# Fitting a nanobody to a LysR-type helix-turn-helix domain

An arginine on a short strand stands out at this site, offering a binder both a positive charge and a long side chain to pack against. Nearby lie a glutamate at the end of one helix and further arginines along another. The target is an HTH lysR-type domain-containing protein from Actinomycetes, possibly just one domain of it, and the binder is a 116-residue nanobody.

Target sequence: MSLTALRVFRAVAEQGTFTTAAASLGYTQSAVSRQIAAIERVAGAELLERRRDGVRLTAAGRVVMRCAAVVLDEIDATARELSGLPGEAGTVRLG

Starting nanobody: EVKLVESGGGLVQPGGSLRLSCAASGSISRFLYMGWYRQTPGKQRDLVADILVGGRAYYGDSVKGRFTISRDNTKNTVYLQMNSLKPEDTAVYYCYGDDYGFEQYWGQGTQVTVSS

This is the structural model for those sequences.
Amino acid sequence: MSLTALRVFRAVAEQGTFTTAAASLGYTQSAVSRQIAAIERVAGAELLERRRDGVRLTAAGRVVMRCAAVVLDEIDATARELSGLPGEAGTVRLG
Amino acid sequence: EVKLVESGGGLVQPGGSLRLSCAASGSISRFLYMGWYRQTPGKQRDLVADILVGGRAYYGDSVKGRFTISRDNTKNTVYLQMNSLKPEDTAVYYCYGDDYGFEQYWGQGTQVTVSS
């Protein structure tokens, strides 16, 4: 389960469609779809319920979302801390 | 820790309109989903409408085209405009917020009655 897959999963859940999530991330819709398929394969369950009007979290999706929120928040907090170090300003590369 | 308070319920004739409000005691941008369920006696709560943090709205099939959900992040409030009301819309309406799967917050409920 990669950080990219978690970021894509959160974006899809927040935006409500694969298309709008792709636009927000600068990915193609097919790239987003592949990342969702990968995380669902690792989870062993569908994480998103596909509907006429978009997608919503399944019960399993809610479990993985809690994990994604914690992990991604910690990664973002680390990036901010690195940006604040003396003599080091600018972009922080995190994975 | 977040408190949700509904208002705007009441009695209205069929074909009438009501506007529900749900004020939160904290920032509503923390919720992945925020919106409304309704419940009639002896039945499960049914999703009426909610709005994603990204702004996309969802509606239950029975209310689509008649109800409109909106949010105001500066007032930490979500609104439900209910038009063309039917007797079938009679229920207790509960505001809810979902904090990214950690917790669901619920209001106390507000009664909506559609009757002649």

All structures and binding outcomes here come from computation, not from experiment. Numbering runs sequentially along each chain, without an antibody numbering scheme, and mutations are always in the binder. Each step is compared with the baseline, the best design up to that point.

## CDR2 and its neighbours across the site

Step 1 makes L52V in CDR2, where the leucine only grazes target Ala13, Glu14, Gln15 and Gly16. Predicted binding is essentially unchanged, and the baseline stays. The shorter, branched valine packs on target Glu14, but that brings no clear benefit in this setting.

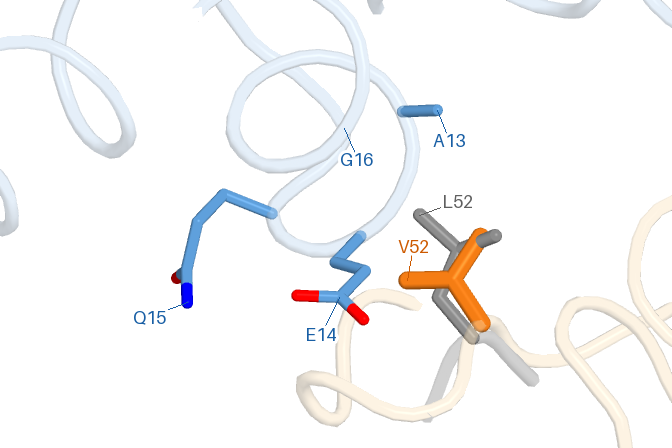
L52V beside target Ala13, Glu14, Gln15 and Gly16, with the old side chain in gray, the new one in orange and target residues in blue. The close-ups each come from a single predicted structure, whose polar contacts are dashed; some don't hold up in repeat predictions, and the text doesn't count them.

Step 2 combines Y33R, Y58W, D98G and Y100F. Binder Tyr33 (CDR1) and Tyr58 (CDR2) pack on the strand arginine, target Arg56, and hydrogen-bond to the backbone on either side of it. In CDR3, Asp98 forms a salt bridge with target Arg62, and Tyr100 hydrogen-bonds to target Glu14. The variant ranks far lower and is dropped. It cannot be placed reliably on the target, plausibly because several polar anchors go at once while a positive charge arrives near the target's arginines.

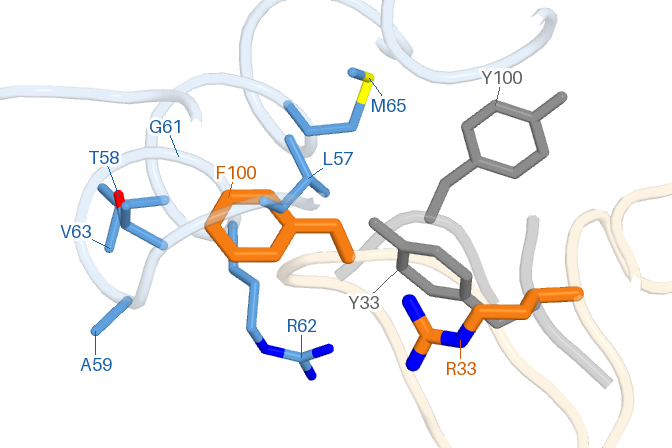
Y100F and Y33R laid onto the baseline pose, near target Leu57, Ala59, Arg62 and Met65.

Step 3 brings L32V, Y33L, Y58L and F102L. Besides the two tyrosines flanking target Arg56, this replaces Leu32, which lies against target Ala13, Glu14 and Leu57, and Phe102, which covers target Arg66, Ala69 and Val70. The predicted effect is strongly negative, so the baseline holds. The nanobody shifts: its Val32 and Leu33 now meet target Arg62, and its Gly54 loses a backbone hydrogen bond to target Glu14. Despite new polar contacts elsewhere, the smaller side chains seem unable to hold the original arrangement.

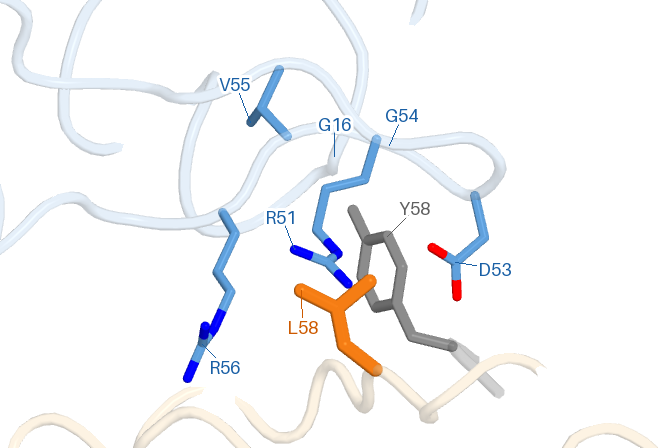
Y58L with target Arg51, Asp53, Val55 and Arg56.

Step 4 tries L32R, Y33A, Y100G and G101P. Binder Leu32 and Tyr100 both pack on target Glu14, Tyr33 rests on target Arg56, and the backbone of Gly101 hydrogen-bonds to target Arg66. This is a much poorer predicted binder and is set aside. No dependable pose emerges. Losing two aromatic rings and stiffening CDR3 with proline could each contribute.

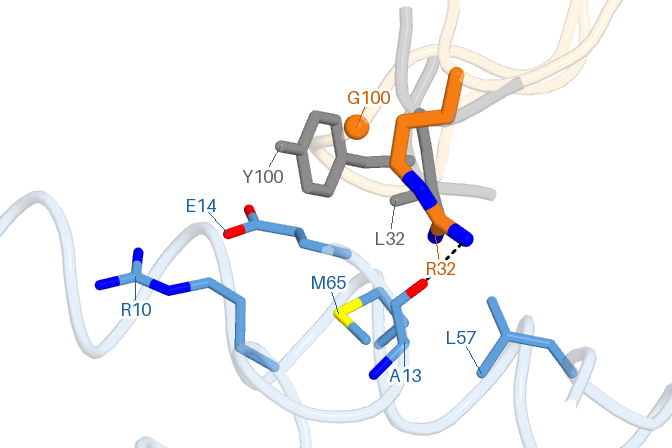
L32R and Y100G near target Arg10, Ala13, Glu14, Leu57 and Met65.

Step 5 introduces Y33W, Y58W, D98Q and G101Q, changing the tyrosines around target Arg56, the salt-bridge partner of target Arg62 and the glycine bonded to target Arg66. Predicted binding is far weaker, and nothing is kept. The binder's placement is uncertain. Tryptophan preserves aromatic character but may crowd the strand, while glutamine cannot replace the aspartate's charge.

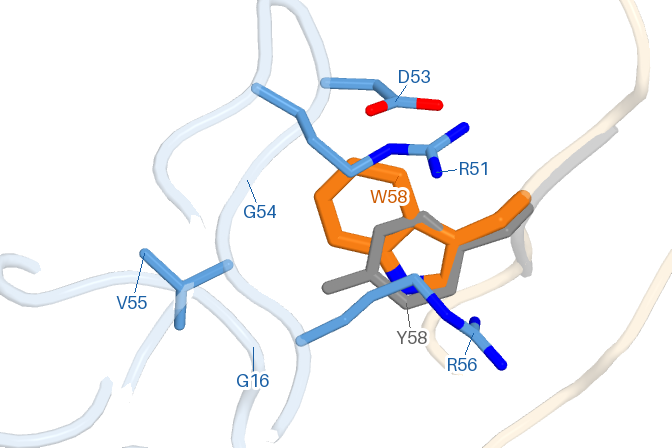
Y58W laid onto the baseline pose, beside target Arg51, Asp53, Val55 and Arg56.

## Around the target's Arg56

Step 6 makes Y33M alone. The tyrosine packs on target Arg56 and hydrogen-bonds to the backbone of target Leu57. The design ranks lower, leaving the baseline in place. Methionine hardly reaches the arginine and has no hydroxyl to offer the backbone, which suggests that hydrophobic bulk alone is not enough here.

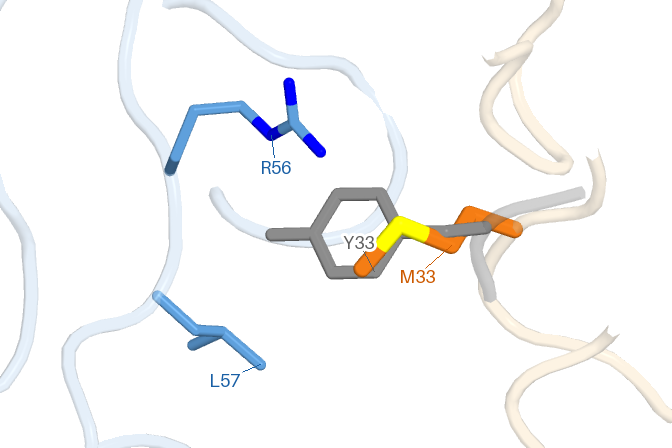
Y33M next to target Arg56 and Leu57.

Step 7, D50Y, replaces the CDR2 aspartate that forms a salt bridge with target Arg56. The variant ranks far worse and is discarded. It has no trustworthy pose. A ring can stack on arginine, but this one probably costs a needed charge and may not fit the space.

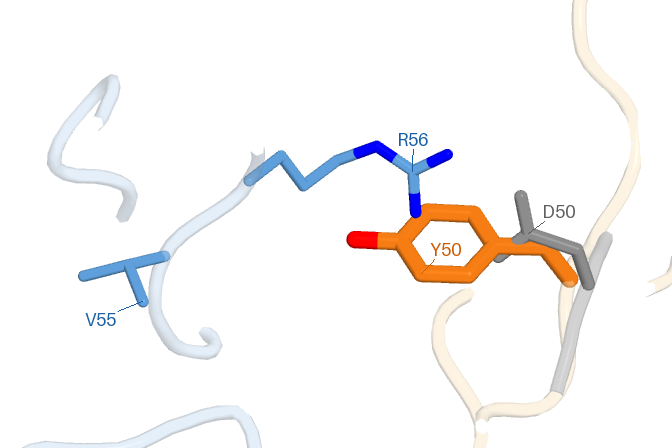
D50Y laid onto the baseline pose, by target Val55 and Arg56.

Step 8 groups L32A, Y33K, F102L and Q104F. Binder Leu32 packs around target Glu14, Tyr33 on target Arg56 and Phe102 around target Arg66, while Gln104 in CDR3 just brushes target Arg62. The predicted effect is heavily negative, and the baseline stands. The model finds no convincing arrangement. Reduced packing and a lysine facing an arginine are plausible causes, though they cannot be separated.

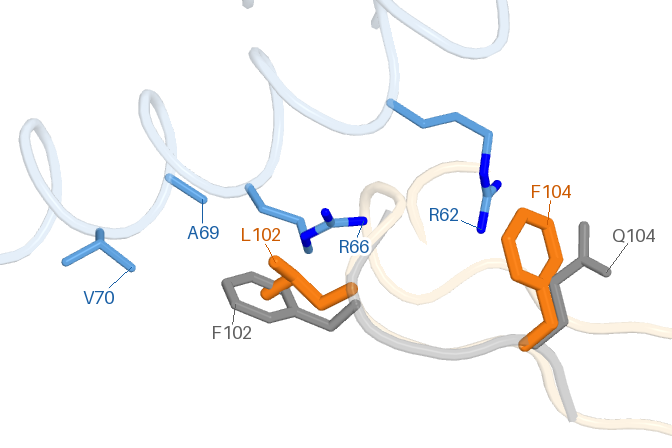
F102L and Q104F laid onto the baseline pose, near target Arg62, Arg66, Ala69 and Val70.

Step 9 makes D50Q, again changing the salt-bridge partner of target Arg56. The result is a far poorer predicted binder and is not kept. Glutamine still hydrogen-bonds to the arginine, but binder Tyr33 no longer packs on it. Together with D50Y, this suggests that position 50 needs its negative charge, perhaps partly to hold the arginine against the tyrosine ring.

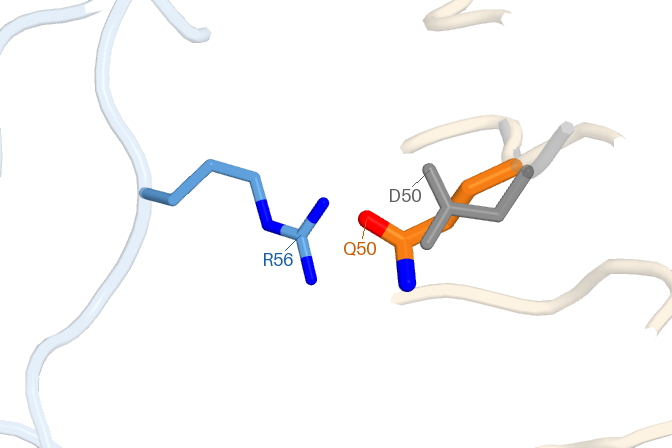
D50Q facing target Arg56.

## The Glu14 edge and the Arg62 helix

Step 10 is L52N, at the leucine that skims target Ala13 through Gly16. Predicted binding is weaker, so leucine stays. Asparagine hydrogen-bonds to the backbone of target Ala13 and Glu14, while binder Tyr58 moves from target Asp53 toward Arg51. These contacts do not explain the loss, although the new bonds may fail to repay the cost of stripping water from an amide.

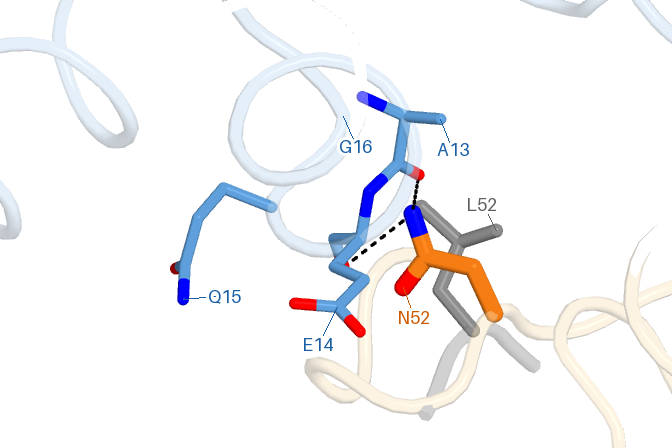
L52N alongside target Ala13, Glu14, Gln15 and Gly16.

Step 11 combines V53P, R56N, Y58N and D98E. Binder Val53 packs on target Glu14. The binder's own Arg56 lies on target Gly16 and Thr17 and bonds to the backbone of target Asp53. Binder Tyr58 packs on target Asp53 and Arg56, and Asp98 pairs with target Arg62. The variant ranks higher and becomes the baseline, carrying all four mutations forward.

Pro53 keeps the packing, Glu98 keeps the salt bridge, and both asparagines make only faint contact. Binder Arg30 in CDR1 gains a salt bridge to target Asp73, though it also nears target Arg10. Binder Leu32 loses some packing, and Tyr33 its backbone hydrogen bond. Removing a positive charge near an arginine-rich surface may help, as may a stiffer CDR2, but no single mutation can be credited.

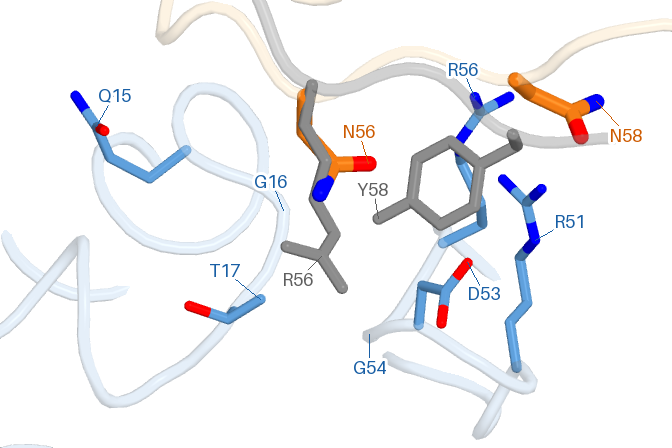
R56N and Y58N near target Gly16, Thr17, Arg51, Asp53 and Arg56.

Step 12 applies L52R, P53R and E98W. Binder Leu52 lightly touches target Ala13 through Gly16 and Arg56, Pro53 packs on target Glu14, and Glu98 pairs with target Arg62. This design ranks much lower and is dropped. No reliable pose is found. Arginines might seem to suit the glutamate, but they add bulk and positive charge near target Arg56, just as the salt bridge from position 98 disappears.

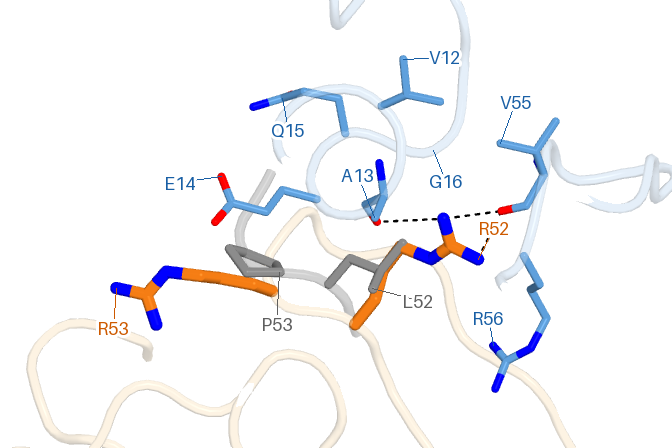
L52R and P53R near target Ala13, Glu14, Gln15 and Arg56.

Step 13 makes G101K in CDR3, where the glycine now scarcely contacts target Arg66. The predicted effect is neutral, and glycine is retained. Lysine packs on the arginine, so any gain from its long carbon chain may be offset by their like charges.

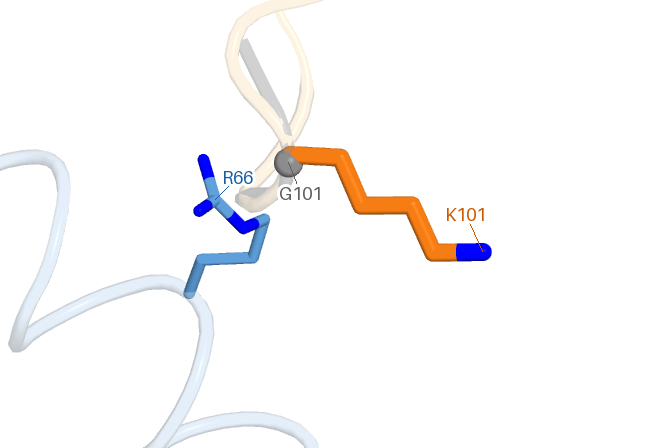
G101K beside target Arg66.

Step 14 brings Y33F, N58S and E98T. Binder Tyr33 packs on target Arg56, Asn58 grazes the same residue, and Glu98 pairs with target Arg62. Predicted binding is much weaker, and the baseline is unchanged. The pose is no longer dependable. Losing the acid at position 98 is a reasonable suspect, but so is losing the tyrosine hydroxyl.

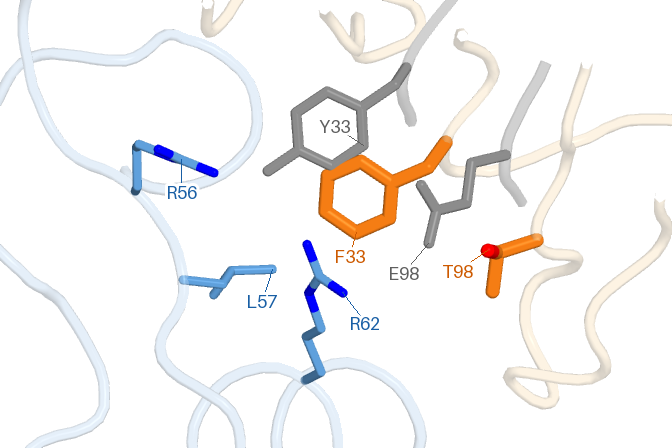
Y33F and E98T laid onto the baseline pose, with target Arg56, Leu57 and Arg62.

Step 15 revisits L52V, with the leucine still in loose contact with target Ala13 through Gly16 and Arg56. The variant ranks better, and Val52 joins the baseline. Valine packs on target Glu14, Gln15 and Arg56. Binder Tyr33 regains its hydrogen bond to the backbone of target Leu57, and Leu32 again packs on target Ala13. The smaller residue probably lets the remodelled CDR2 settle closer. The same mutation was neutral in step 1, so its value depends on the surrounding sequence.

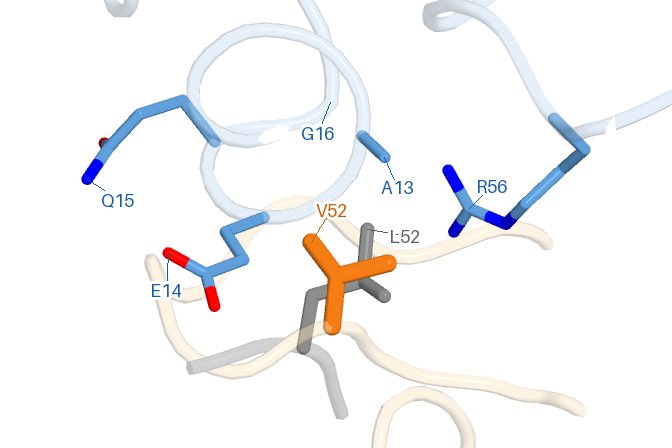
L52V among target Ala13, Glu14, Gln15, Gly16 and Arg56.

Step 16 tests G101K on this baseline, whose glycine lies at the fringe of target Arg66. The ranking is about level, and the mutation is not adopted. Here the lysine also makes only glancing contact, consistent with a tolerant position.

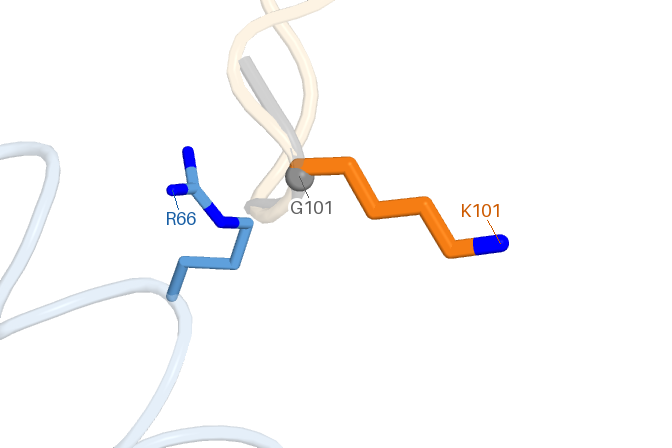
G101K near target Arg66.

Step 17, P53D, replaces the proline packed on target Glu14. The predicted effect is strongly negative, so proline remains. Aspartate makes little contact with the glutamate, and binder Leu32 loses its packing on target Ala13 and Glu14. Repulsion between the acids is the likely cause, since uncharged valine and proline both pack here.

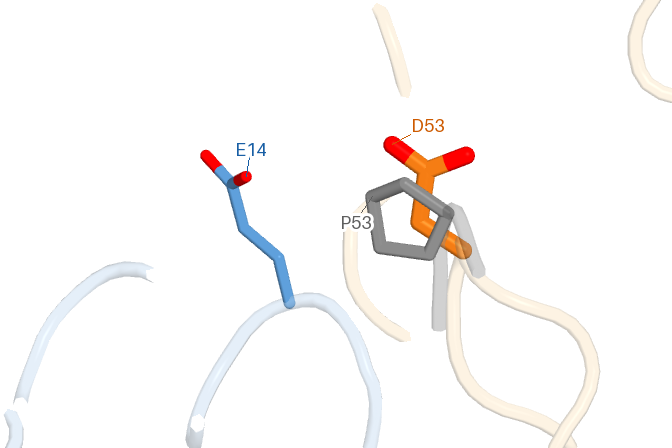
P53D next to target Glu14.

## The flanks of the interface

Step 18 combines N58D, G101K and F102W. Binder Asn58 only skirts target Arg51, Asp53 and Arg56, and Gly101 brushes target Arg66. Phe102 now packs on target Leu57, Arg62, Met65 and Arg66. The result is a better predicted binder, and all three mutations enter the baseline.

Asp58 forms a salt bridge with target Arg51, Lys101 packs on target Arg66, and Trp102 covers target Ala59, Arg62 and Val63. Binder Tyr100 also gains a backbone hydrogen bond to target Arg66. Because G101K alone was neutral, the new charge pair and the larger ring are the likelier contributors, though neither is tested separately.

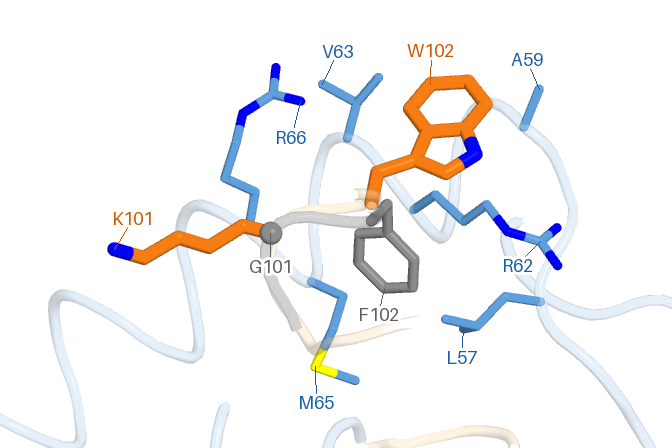
F102W and G101K with target Ala59, Arg62, Val63, Met65 and Arg66.

Step 19 makes R30K, G54N and W102T. Binder Arg30 pairs with target Asp73 close to target Arg10, Gly54 bonds backbone to backbone with target Glu14, and Trp102 lies on target Ala59, Arg62 and Val63. The variant ranks worse and is not kept. Asn54 preserves the backbone bond and adds hydrogen bonds to target Gln15, but Lys30 finds no lasting partner. Thr102 touches target Arg62 and bonds to Arg66, while binder Tyr100 and Lys101 lose contacts on that helix. The lost packing and salt bridge seem to outweigh the new hydrogen bonds.

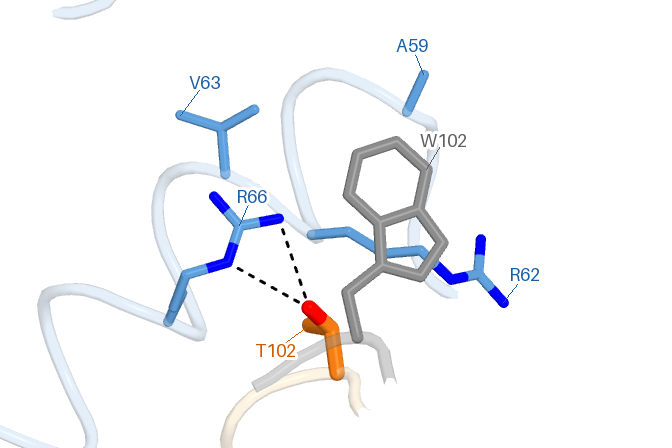
W102T near target Ala59, Arg62, Val63 and Arg66.

## The whole interface

The best design overall comes from step 18. It ranks far higher than the start, and its interface is predicted with confidence. Relative to the starting nanobody, it carries L52V, V53P, R56N, Y58D, D98E, G101K and F102W.

Final nanobody: EVKLVESGGGLVQPGGSLRLSCAASGSISRFLYMGWYRQTPGKQRDLVADIVPGGNADYGDSVKGRFTISRDNTKNTVYLQMNSLKPEDTAVYYCYGEDYKWEQYWGQGTQVTVSS

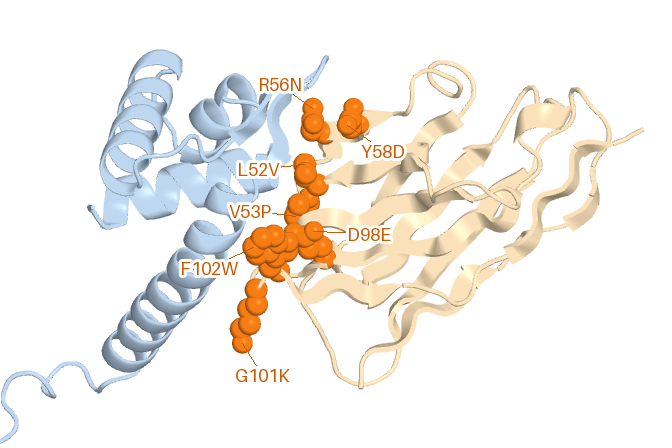
The final complex, with the target in pale blue, the binder in pale orange and side chains that differ from the start as orange spheres.

## What the predictions favor

At target Arg56, the predictions favor an acid and an aromatic ring together: binder Asp50 for the salt bridge, and Tyr33 for packing and a hydrogen bond to the neighbouring backbone. Single mutations support both choices. Acids at binder positions 58 and 98 pair with target Arg51 and Arg62, although those positions only ever change in combinations.

Around target Glu14, the preference is for compact, nonpolar side chains, namely binder Leu32, Val52 and Pro53. Hydrogen bonds to this glutamate come from the backbone of binder Gly54 and from Tyr100. On the Arg62 helix, the best model uses large aromatics, with binder Tyr100 against target Met65 and Trp102 over target Ala59 and Val63. Binder Arg30 adds a peripheral salt bridge to target Asp73, and position 101 accepts either glycine or lysine.

The predictions argue against neutralizing binder Asp50, replacing Tyr33 with a flexible chain, putting asparagine at position 52 or placing an acid at position 53. Changing several anchoring residues at once usually costs the modelled pose, and extra hydrogen bonds do not by themselves make predicted binding stronger.